Designing a small binder for a Zf-CGNR protein

How does a small helical protein hold on to a surface that mixes charged, polar and oily side chains? That is the problem posed by this site on the Zf-CGNR multi-domain protein of Deinococcus wulumuqiensis. Arginines, glutamates and histidines lie among hydrophobic groups on a largely helical face, and any polar group that a binder covers gives up water and needs compensation.

The target sequence, possibly a single domain of the protein: MPLKTYDTQSDIRSQMSFTRYYETLLGLTERLINSHDVMRQEPESLHTVDDLLALLGDAPFPRPAFRPSDVARVRSIREHLRHLFLDDSLEGALNLALQNVQTRIRVASPGGQGLLAVPAETSASRQVYAASLIGLAWAFEQYGSERFRTCQATPCEDVFVDTTKNGQRRFCGPRCANRAHSRAFRERESVT

The starting binder, a 63-residue minibinder: MPDILSEAYKLLRELAKQGKIKDGREFQKAFYKYISSDDGSDKEAEKKFRKFLEKLKEALRKR

The two are predicted to dock like this:
Amino acid sequence: MPLKTYDTQSDIRSQMSFTRYYETLLGLTERLINSHDVMRQEPESLHTVDDLLALLGDAPFPRPAFRPSDVARVRSIREHLRHLFLDDSLEGALNLALQNVQTRIRVASPGGQGLLAVPAETSASRQVYAASLIGLAWAFEQYGSERFRTCQATPCEDVFVDTTKNGQRRFCGPRCANRAHSRAFRERESVT
Amino acid sequence: MPDILSEAYKLLRELAKQGKIKDGREFQKAFYKYISSDDGSDKEAEKKFRKFLEKLKEALRKR
């Protein structure tokens, strides 16, 4: 057996639970897609490498350092992921995209509930892409395509996976929910 | 590049509505090649992706 070479990603994944790992990738993916938010005064939030680092937070996978050119590539990946998220044939679209990316299988921490699919790309932007596809694939299996939604509080374009027990989440958050309810009330009064 | 992707997806939706594409396989390959380019070859990768976009436009025009 050759000497085992540890890296920071391998150690982190060995310490995370199966569910927490995939929920972290899904959360990253939602933050990435929603990093362009038409409801903000400045809709685009990804301008610099520091913005990419802030987006990733404590991501459970290693990557090479971001370069300035990665900002535009991650923006392109974001737009592609938004379209995948909303694809009428989500399972097929995810499987086609997954065929192109590099992934590896790793064991979870002791007491885990399964194996981890981890990104194994050689560039920072492709690591983000592969990690995002893994998160979406896991979410599809857990919740089904009907739970992949766009916020119903127009003009908001945020996406989310509805992980609630009742499956009735319609808005990306309380602010949009309140805005939509207030608008609907006023519109009904105008018609009468 | 965001503008190019927005245009590509509009074309893909229209082609799908017309039944002119089965799935997004070729687009997925083209996109992955685009994001796999080195910084020094970004212009060449964008040129190749634009050629793919022209194929979509041509397919839409063939009725």
């Amino acid at each position: 057996m050759p000497l085992k070479t540890y890296d920071t990603q391998s150690d982190i994944r060995s310490q995370m639970s199966f569910t927490r790992y995939y929920e972290t990738l899904l959360g990253l993916t939602e933050r990435l897609i929603n990093s362009h938010d038409v409801m903000r005064q400045e809709p685009e939030s990804l301008h610099t490498v520091d913005d990419l680092l802030a987006l990733l937070g404590d991501a459970p996978f290693p990557r090479p350092a971001f370069r300035p050119s990665d900002v535009a590539r991650v923006r392109s990946i974001r737009e592609h992921l938004r379209h995948l998220f909303l694809d009428d044939s989500l399972e097929g679209a995810l499987n086609l995209a997954l065929q192109n990316v590099q992934t590896r299988i790793r064991v979870a921490s002791p007491g885990g509930q399964g194996l981890l699919a981890v990104p194994a790309e050689t560039s920072a932007s492709r690591q983000v892409y592969a990690a995002s596809l893994i998160g979406l694939a896991w979410a599809f299996e857990q919740y089904g395509s009907e739970r992949f939604r766009t916020c119903q509080a127009t003009p908001c374009e945020d996406v989310f996976v509805d992980t609630t027990k009742n499956g009735q989440r319609r808005f990306c958050g309380p602010r949009c929910a309140n805005r939509a309810h207030s608008r609907a009330f006023r519109e009904r009064e105008s018609v009468t | 590049m965001p503008d190019i992707l927005s245009e590509a997806y509009k074309l893909l939706r229209e082609l799908a509505k017309q039944g002119k594409i089965k799935d997004g396989r070729e687009f997925q390959k083209a996109f992955y090649k685009y994001i796999s380019s080195d910084d020094g070859s970004d212009k060449e990768a964008e040129k190749k992706f634009r050629k793919f976009l022209e194929k979509l436009k041509e397919a839409l025009r063939k009725r």

All structures and binding effects described here come from computation rather than measurement. Each design is made from, and compared with, the best so far, called the parent sequence.

What happens on changing binder lysine 29 to glutamine? This helix 2 lysine only grazes target Asn100.

Result: Predicted affinity is higher, and Gln29 enters the parent sequence. It too only grazes Asn100, so the contacts do not explain the gain.

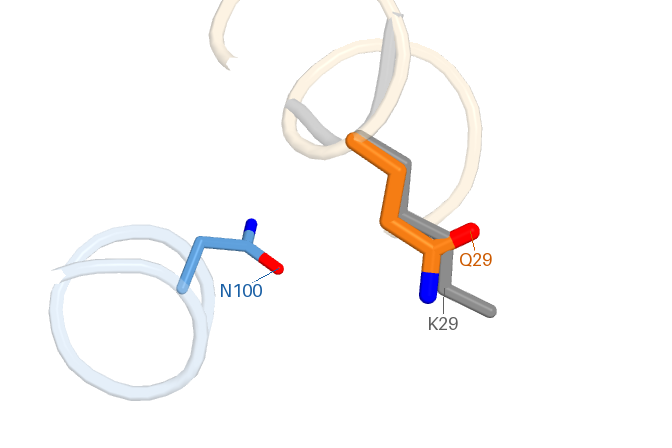
Lysine 29 to glutamine beside target Asn100, with the old side chain in gray, the new one in orange and target residues in blue. Only one of the repeated predictions is pictured each time, with dashes for its possible hydrogen bonds; the text counts only contacts that most of the models share.

What does taking tyrosine 32 to phenylalanine do? The helix 2 tyrosine lies against target Asn100, Val101, Glu121, Arg126 and Tyr129, and hydrogen bonds to Glu121.

Result: The design has lower predicted affinity and is set aside. Phe32 keeps the other neighbors but loses Glu121, while binder Phe27 leaves target His80. Removing the hydroxyl probably costs a hydrogen bond with nothing in return.

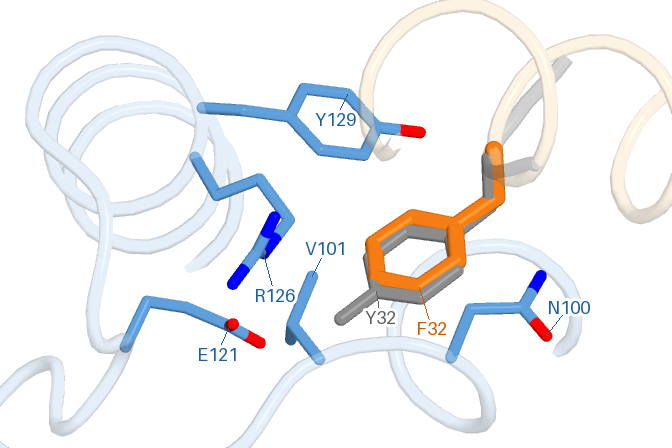
Tyrosine 32 to phenylalanine, with target Asn100, Val101, Glu121, Arg126 and Tyr129.

How about serine 6 to arginine together with tyrosine 32 to phenylalanine? Ser6, in helix 1, just brushes target His83, and Tyr32 still has its bond to Glu121.

Result: Predicted affinity is higher, and both changes are carried forward. The binder shifts, and Arg6 packs against target His36 and Glu79, forming a salt bridge with the glutamate despite the like charge of nearby Arg78. Phe32 now rests on target His80, Leu96, Ala97 and Asn100. Binder Pro2, Tyr9 and Arg13 gain target Arg75, Glu79 and Leu86 respectively, while binder Asp23, Arg25 and Phe27 give up contacts. Since Phe32 alone was unfavorable, the arginine appears to make the difference, perhaps by anchoring a pose that suits the phenylalanine.

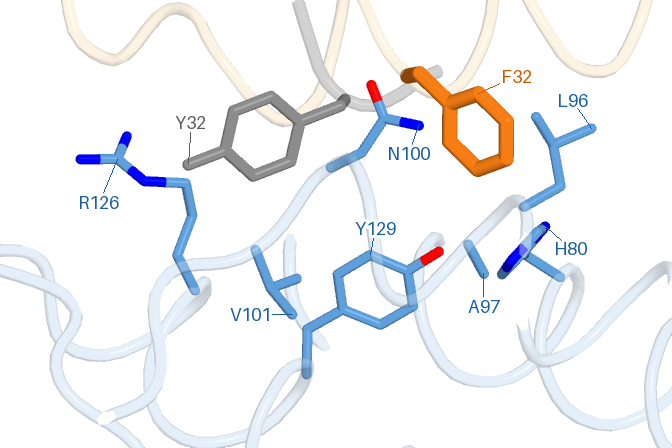
Tyrosine 32 to phenylalanine, with target His80, Leu96, Ala97, Asn100, Val101, Arg126 and Tyr129.

What follows from arginine 6 to isoleucine plus aspartate 42 to asparagine? Arg6 pairs with target Glu79, and Asp42, in helix 3, with target Arg73.

Result: Predicted affinity is far lower, and the parent sequence stands. No reliable binding arrangement emerges. Both replacements are neutral, so lost salt bridges are a plausible cause, but this design cannot divide the blame.

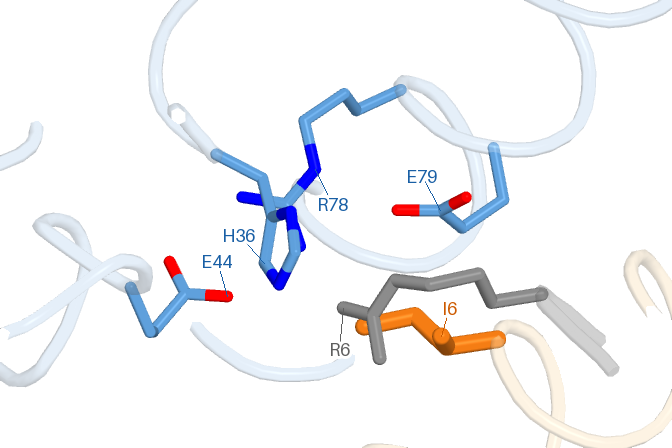
Arginine 6 to isoleucine, with target His36, Glu44, Arg78 and Glu79.

Next, what of arginine 13 to histidine? This helix 1 arginine lies against target Leu86.

Result: The change brings much lower predicted affinity and is dropped. His13 finds no lasting partner, and the binder moves, pulling Pro2 and Arg6 from their target contacts and restoring the earlier ones of Asp23 and Arg25. Arginine's long carbon chain may reach a leucine that histidine cannot, helping to hold helix 1 in place.

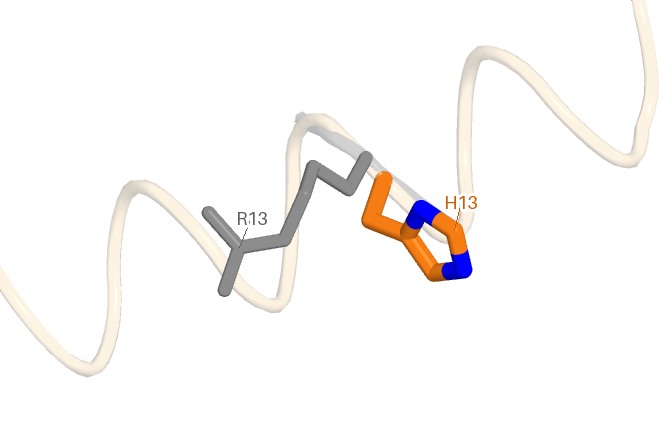
Arginine 13 to histidine in overlaid binder models, with no target residue near enough to draw.

How does arginine 6 to tyrosine fare? The arginine touches target His36 and is paired with Glu79.

Result: Predicted affinity is far lower, with no dependable pose, so Arg6 stays. Tyrosine cannot supply the positive charge. Its rigid ring may also fit poorly, since the small, uncharged serine was tolerated earlier.

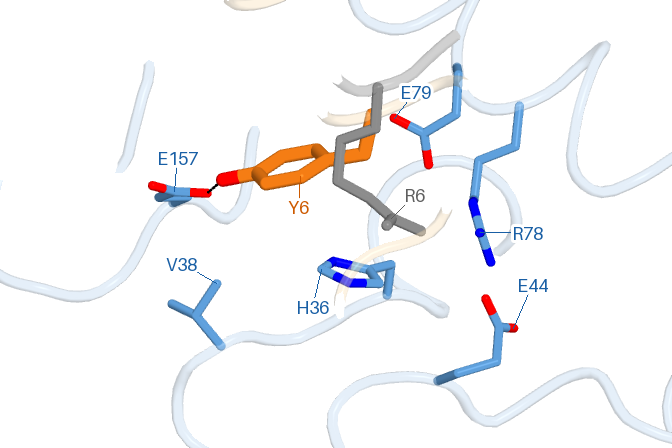
Arginine 6 to tyrosine, with target His36, Val38, Glu44, Arg78, Glu79 and Glu157.

Suppose we take tyrosine 9 to threonine? From helix 1, the tyrosine spans target Glu79, His80 and His83 and hydrogen bonds to His80.

Result: Much lower predicted affinity rules this design out. Thr9 touches only His83, and new contacts from binder Phe27 and Ile35 do not compensate. Threonine has a hydroxyl, but apparently lacks the reach and surface of the ring.

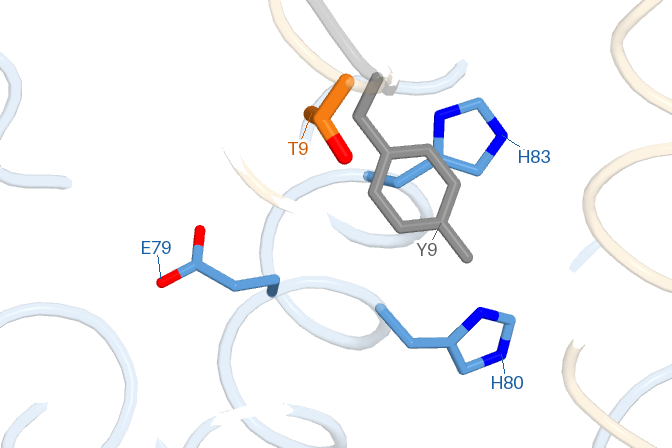
Tyrosine 9 to threonine, with target Glu79, His80 and His83.

What comes of serine 36 to lysine? At the end of helix 2, the serine makes a backbone hydrogen bond with target Arg126.

Result: Here predicted affinity is higher, and Lys36 joins the parent sequence. It packs against target Asn100 and hydrogen bonds to it, probably thanks to its greater length. Binder Ile35 picks up a backbone bond to Arg126, and Ser37 and Asp38 gain hydrogen bonds to target Arg73. These gains seem to outweigh losing the salt bridge from Asp38 to Arg126 and the contact of binder Phe31 with target Ser76.

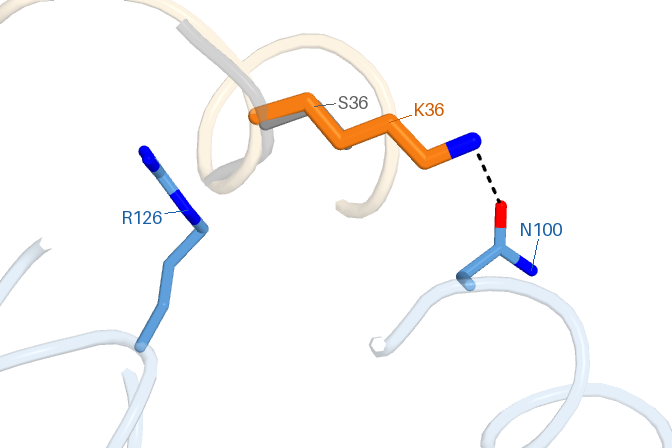
Serine 36 to lysine, with target Asn100 and Arg126.

Where does lysine 10 to arginine lead? The helix 1 lysine forms a salt bridge with Glu157, in a target loop.

Result: Predicted affinity is about the same, and Lys10 is retained. Arg10 makes no consistent target contact, which suggests that this salt bridge contributes little.

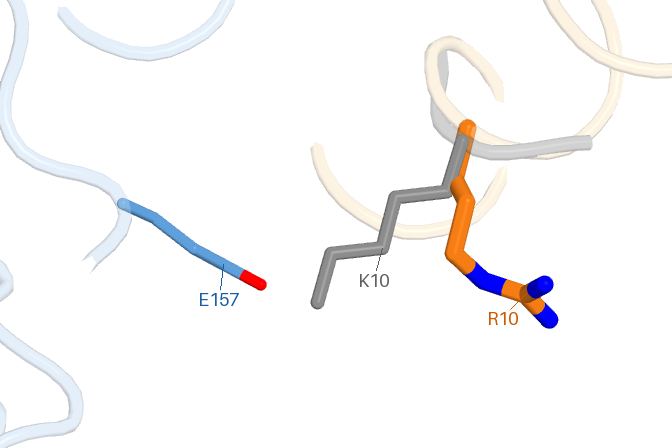
Lysine 10 to arginine, with target Glu157.

And phenylalanine 31 to leucine? This helix 2 ring sits against target Ile77, His80 and Tyr129.

Result: There is little difference in predicted affinity, so Phe31 remains. Leu31 touches only His80, and binder Tyr9 loses its hydrogen bond and Arg13 its packing. Binder Ile35 and Ser37 gain contacts with target Arg126, which may offset those losses.

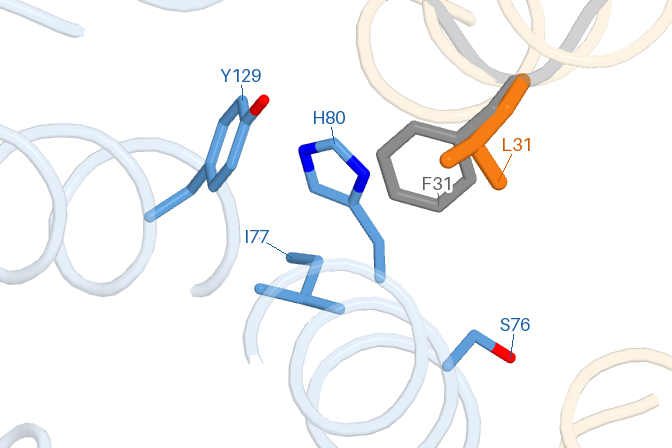
Phenylalanine 31 to leucine, with target Ser76, Ile77, His80 and Tyr129.

What if arginine 6 to tyrosine is combined with phenylalanine 31 to methionine? Arg6 now hydrogen bonds to target His36 as well as pairing with Glu79, and Phe31 covers Ile77, His80 and Tyr129.

Result: The pair gives far lower predicted affinity and no trustworthy pose, and neither change is kept. Tyr6 alone had a similar effect, so it could account for this outcome, leaving methionine's role unknown.

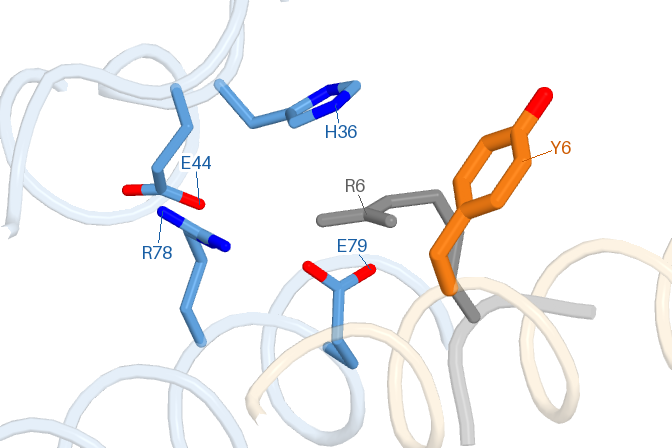
Arginine 6 to tyrosine overlaid on the parent's pose, with target His36, Glu44, Arg78 and Glu79.

What is the effect of leucine 5 to lysine? The helix 1 leucine packs against target Ser76 and Glu79.

Result: Predicted affinity is much lower, no convincing placement is found, and Leu5 stays. A nearby glutamate does not guarantee a useful salt bridge. Lysine probably puts a charge where hydrophobic packing is needed.

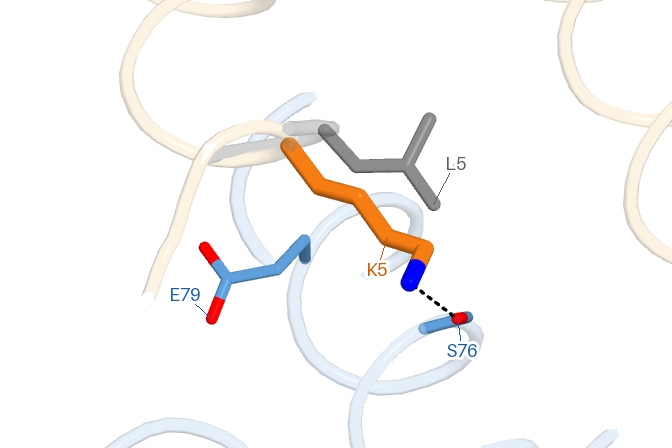
Leucine 5 to lysine, with target Ser76 and Glu79.

How does the binder respond to tyrosine 9 to serine? The tyrosine still covers target Glu79, His80 and His83, with a hydrogen bond to His80.

Result: With lower predicted affinity, this design is passed over. Like threonine, serine reaches only His83 and is presumably too short. Binder Leu12 and Phe27 also meet His83, and binder Arg25 pairs with target Asp87, which may soften the loss.

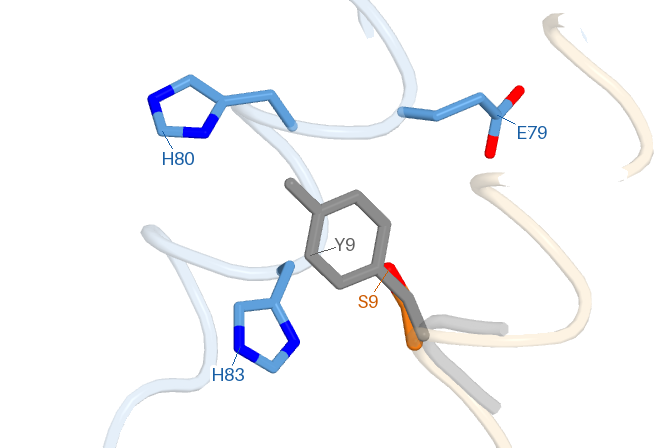
Tyrosine 9 to serine, with target Glu79, His80 and His83.

What about arginine 25 to asparagine? In the current pose, this helix 2 arginine has no regular target partner.

Result: Predicted affinity is essentially unchanged, and the parent sequence keeps Arg25. Asn25 has no partner either, and although binder Phe32 loses target His80, the position seems to matter little.

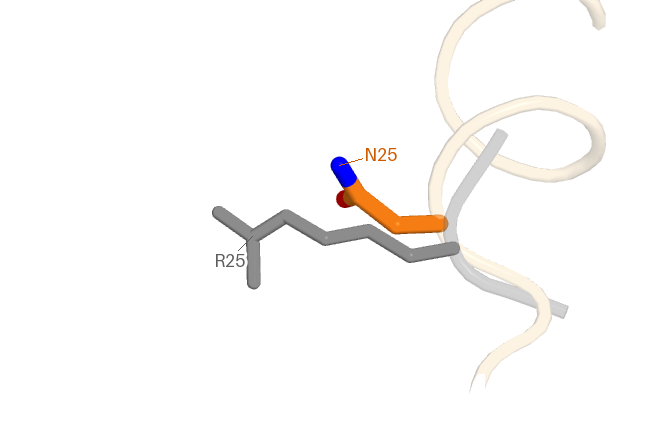
Arginine 25 to asparagine, with no target residue near enough to draw.

Now consider aspartate 42 to glutamate: what happens? The aspartate forms a salt bridge with target Arg73.

Result: The design matches its parent in predicted affinity and is not adopted. Glu42 keeps the bridge, though binder Phe31 loses target Tyr129. The flexible arginine can apparently accommodate either acid.

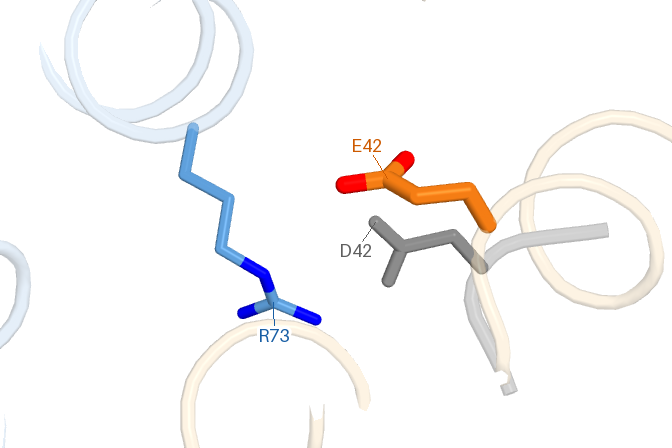
Aspartate 42 to glutamate, with target Arg73.

What does isoleucine 35 to valine bring? The helix 2 isoleucine packs on target Ile77 and Tyr129 and makes a backbone hydrogen bond with Arg126.

Result: Predicted affinity hardly moves, and Ile35 stays. Val35 keeps the packing, its backbone bond goes to target Arg73 instead, and binder Lys10 loses Glu157. A slightly smaller branched side chain seems sufficient.

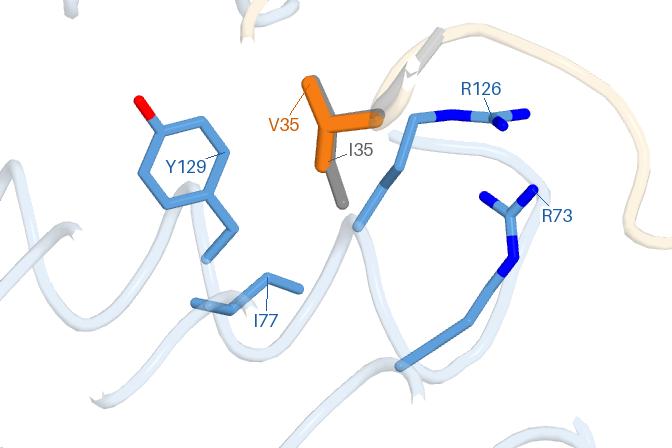
Isoleucine 35 to valine, with target Arg73, Ile77, Arg126 and Tyr129.

The best design overall carries serine 6 to arginine, lysine 29 to glutamine, tyrosine 32 to phenylalanine and serine 36 to lysine. Its interface is modelled with confidence, and its predicted affinity is far higher than at the start.

The final sequence: MPDILREAYKLLRELAKQGKIKDGREFQQAFFKYIKSDDGSDKEAEKKFRKFLEKLKEALRKR

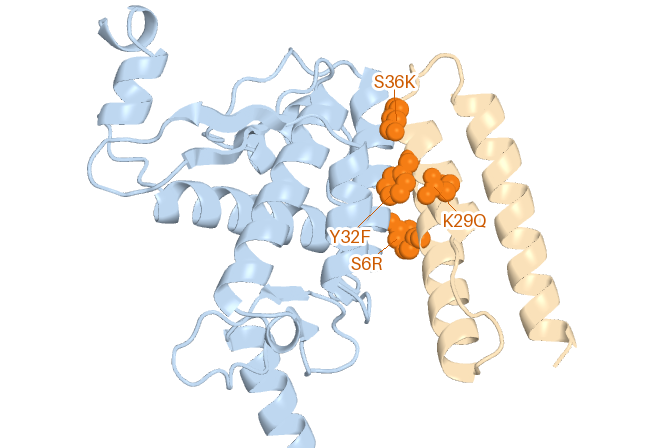
The final complex, with the target in pale blue, the binder in pale orange and side chains that differ from the start as orange spheres.

So what does this target want? On binder helix 1, the predictions favor hydrophobic Leu5 against target Ser76 and Glu79, positive Arg6 at Glu79 and His36, the ring of Tyr9 across His80 and His83, and long Arg13 reaching Leu86. They disfavor lysine at 5, tyrosine at 6, small side chains at 9 and histidine at 13.

On helix 2, they favor hydrophobic side chains at 31 and 35, near target Ile77, His80 and Tyr129, with some freedom in size. Phe32 suits target Leu96 and Ala97 when accompanied by Arg6, and Lys36 supplies a long hydrogen bond donor for target Asn100. Gln29 is preferred for reasons that remain unclear, while positions 10 and 25 accept the replacements tried. Beyond helix 2, the modelled loop hydrogen bonds to target Arg73, and either acid at binder position 42 can pair with that same arginine.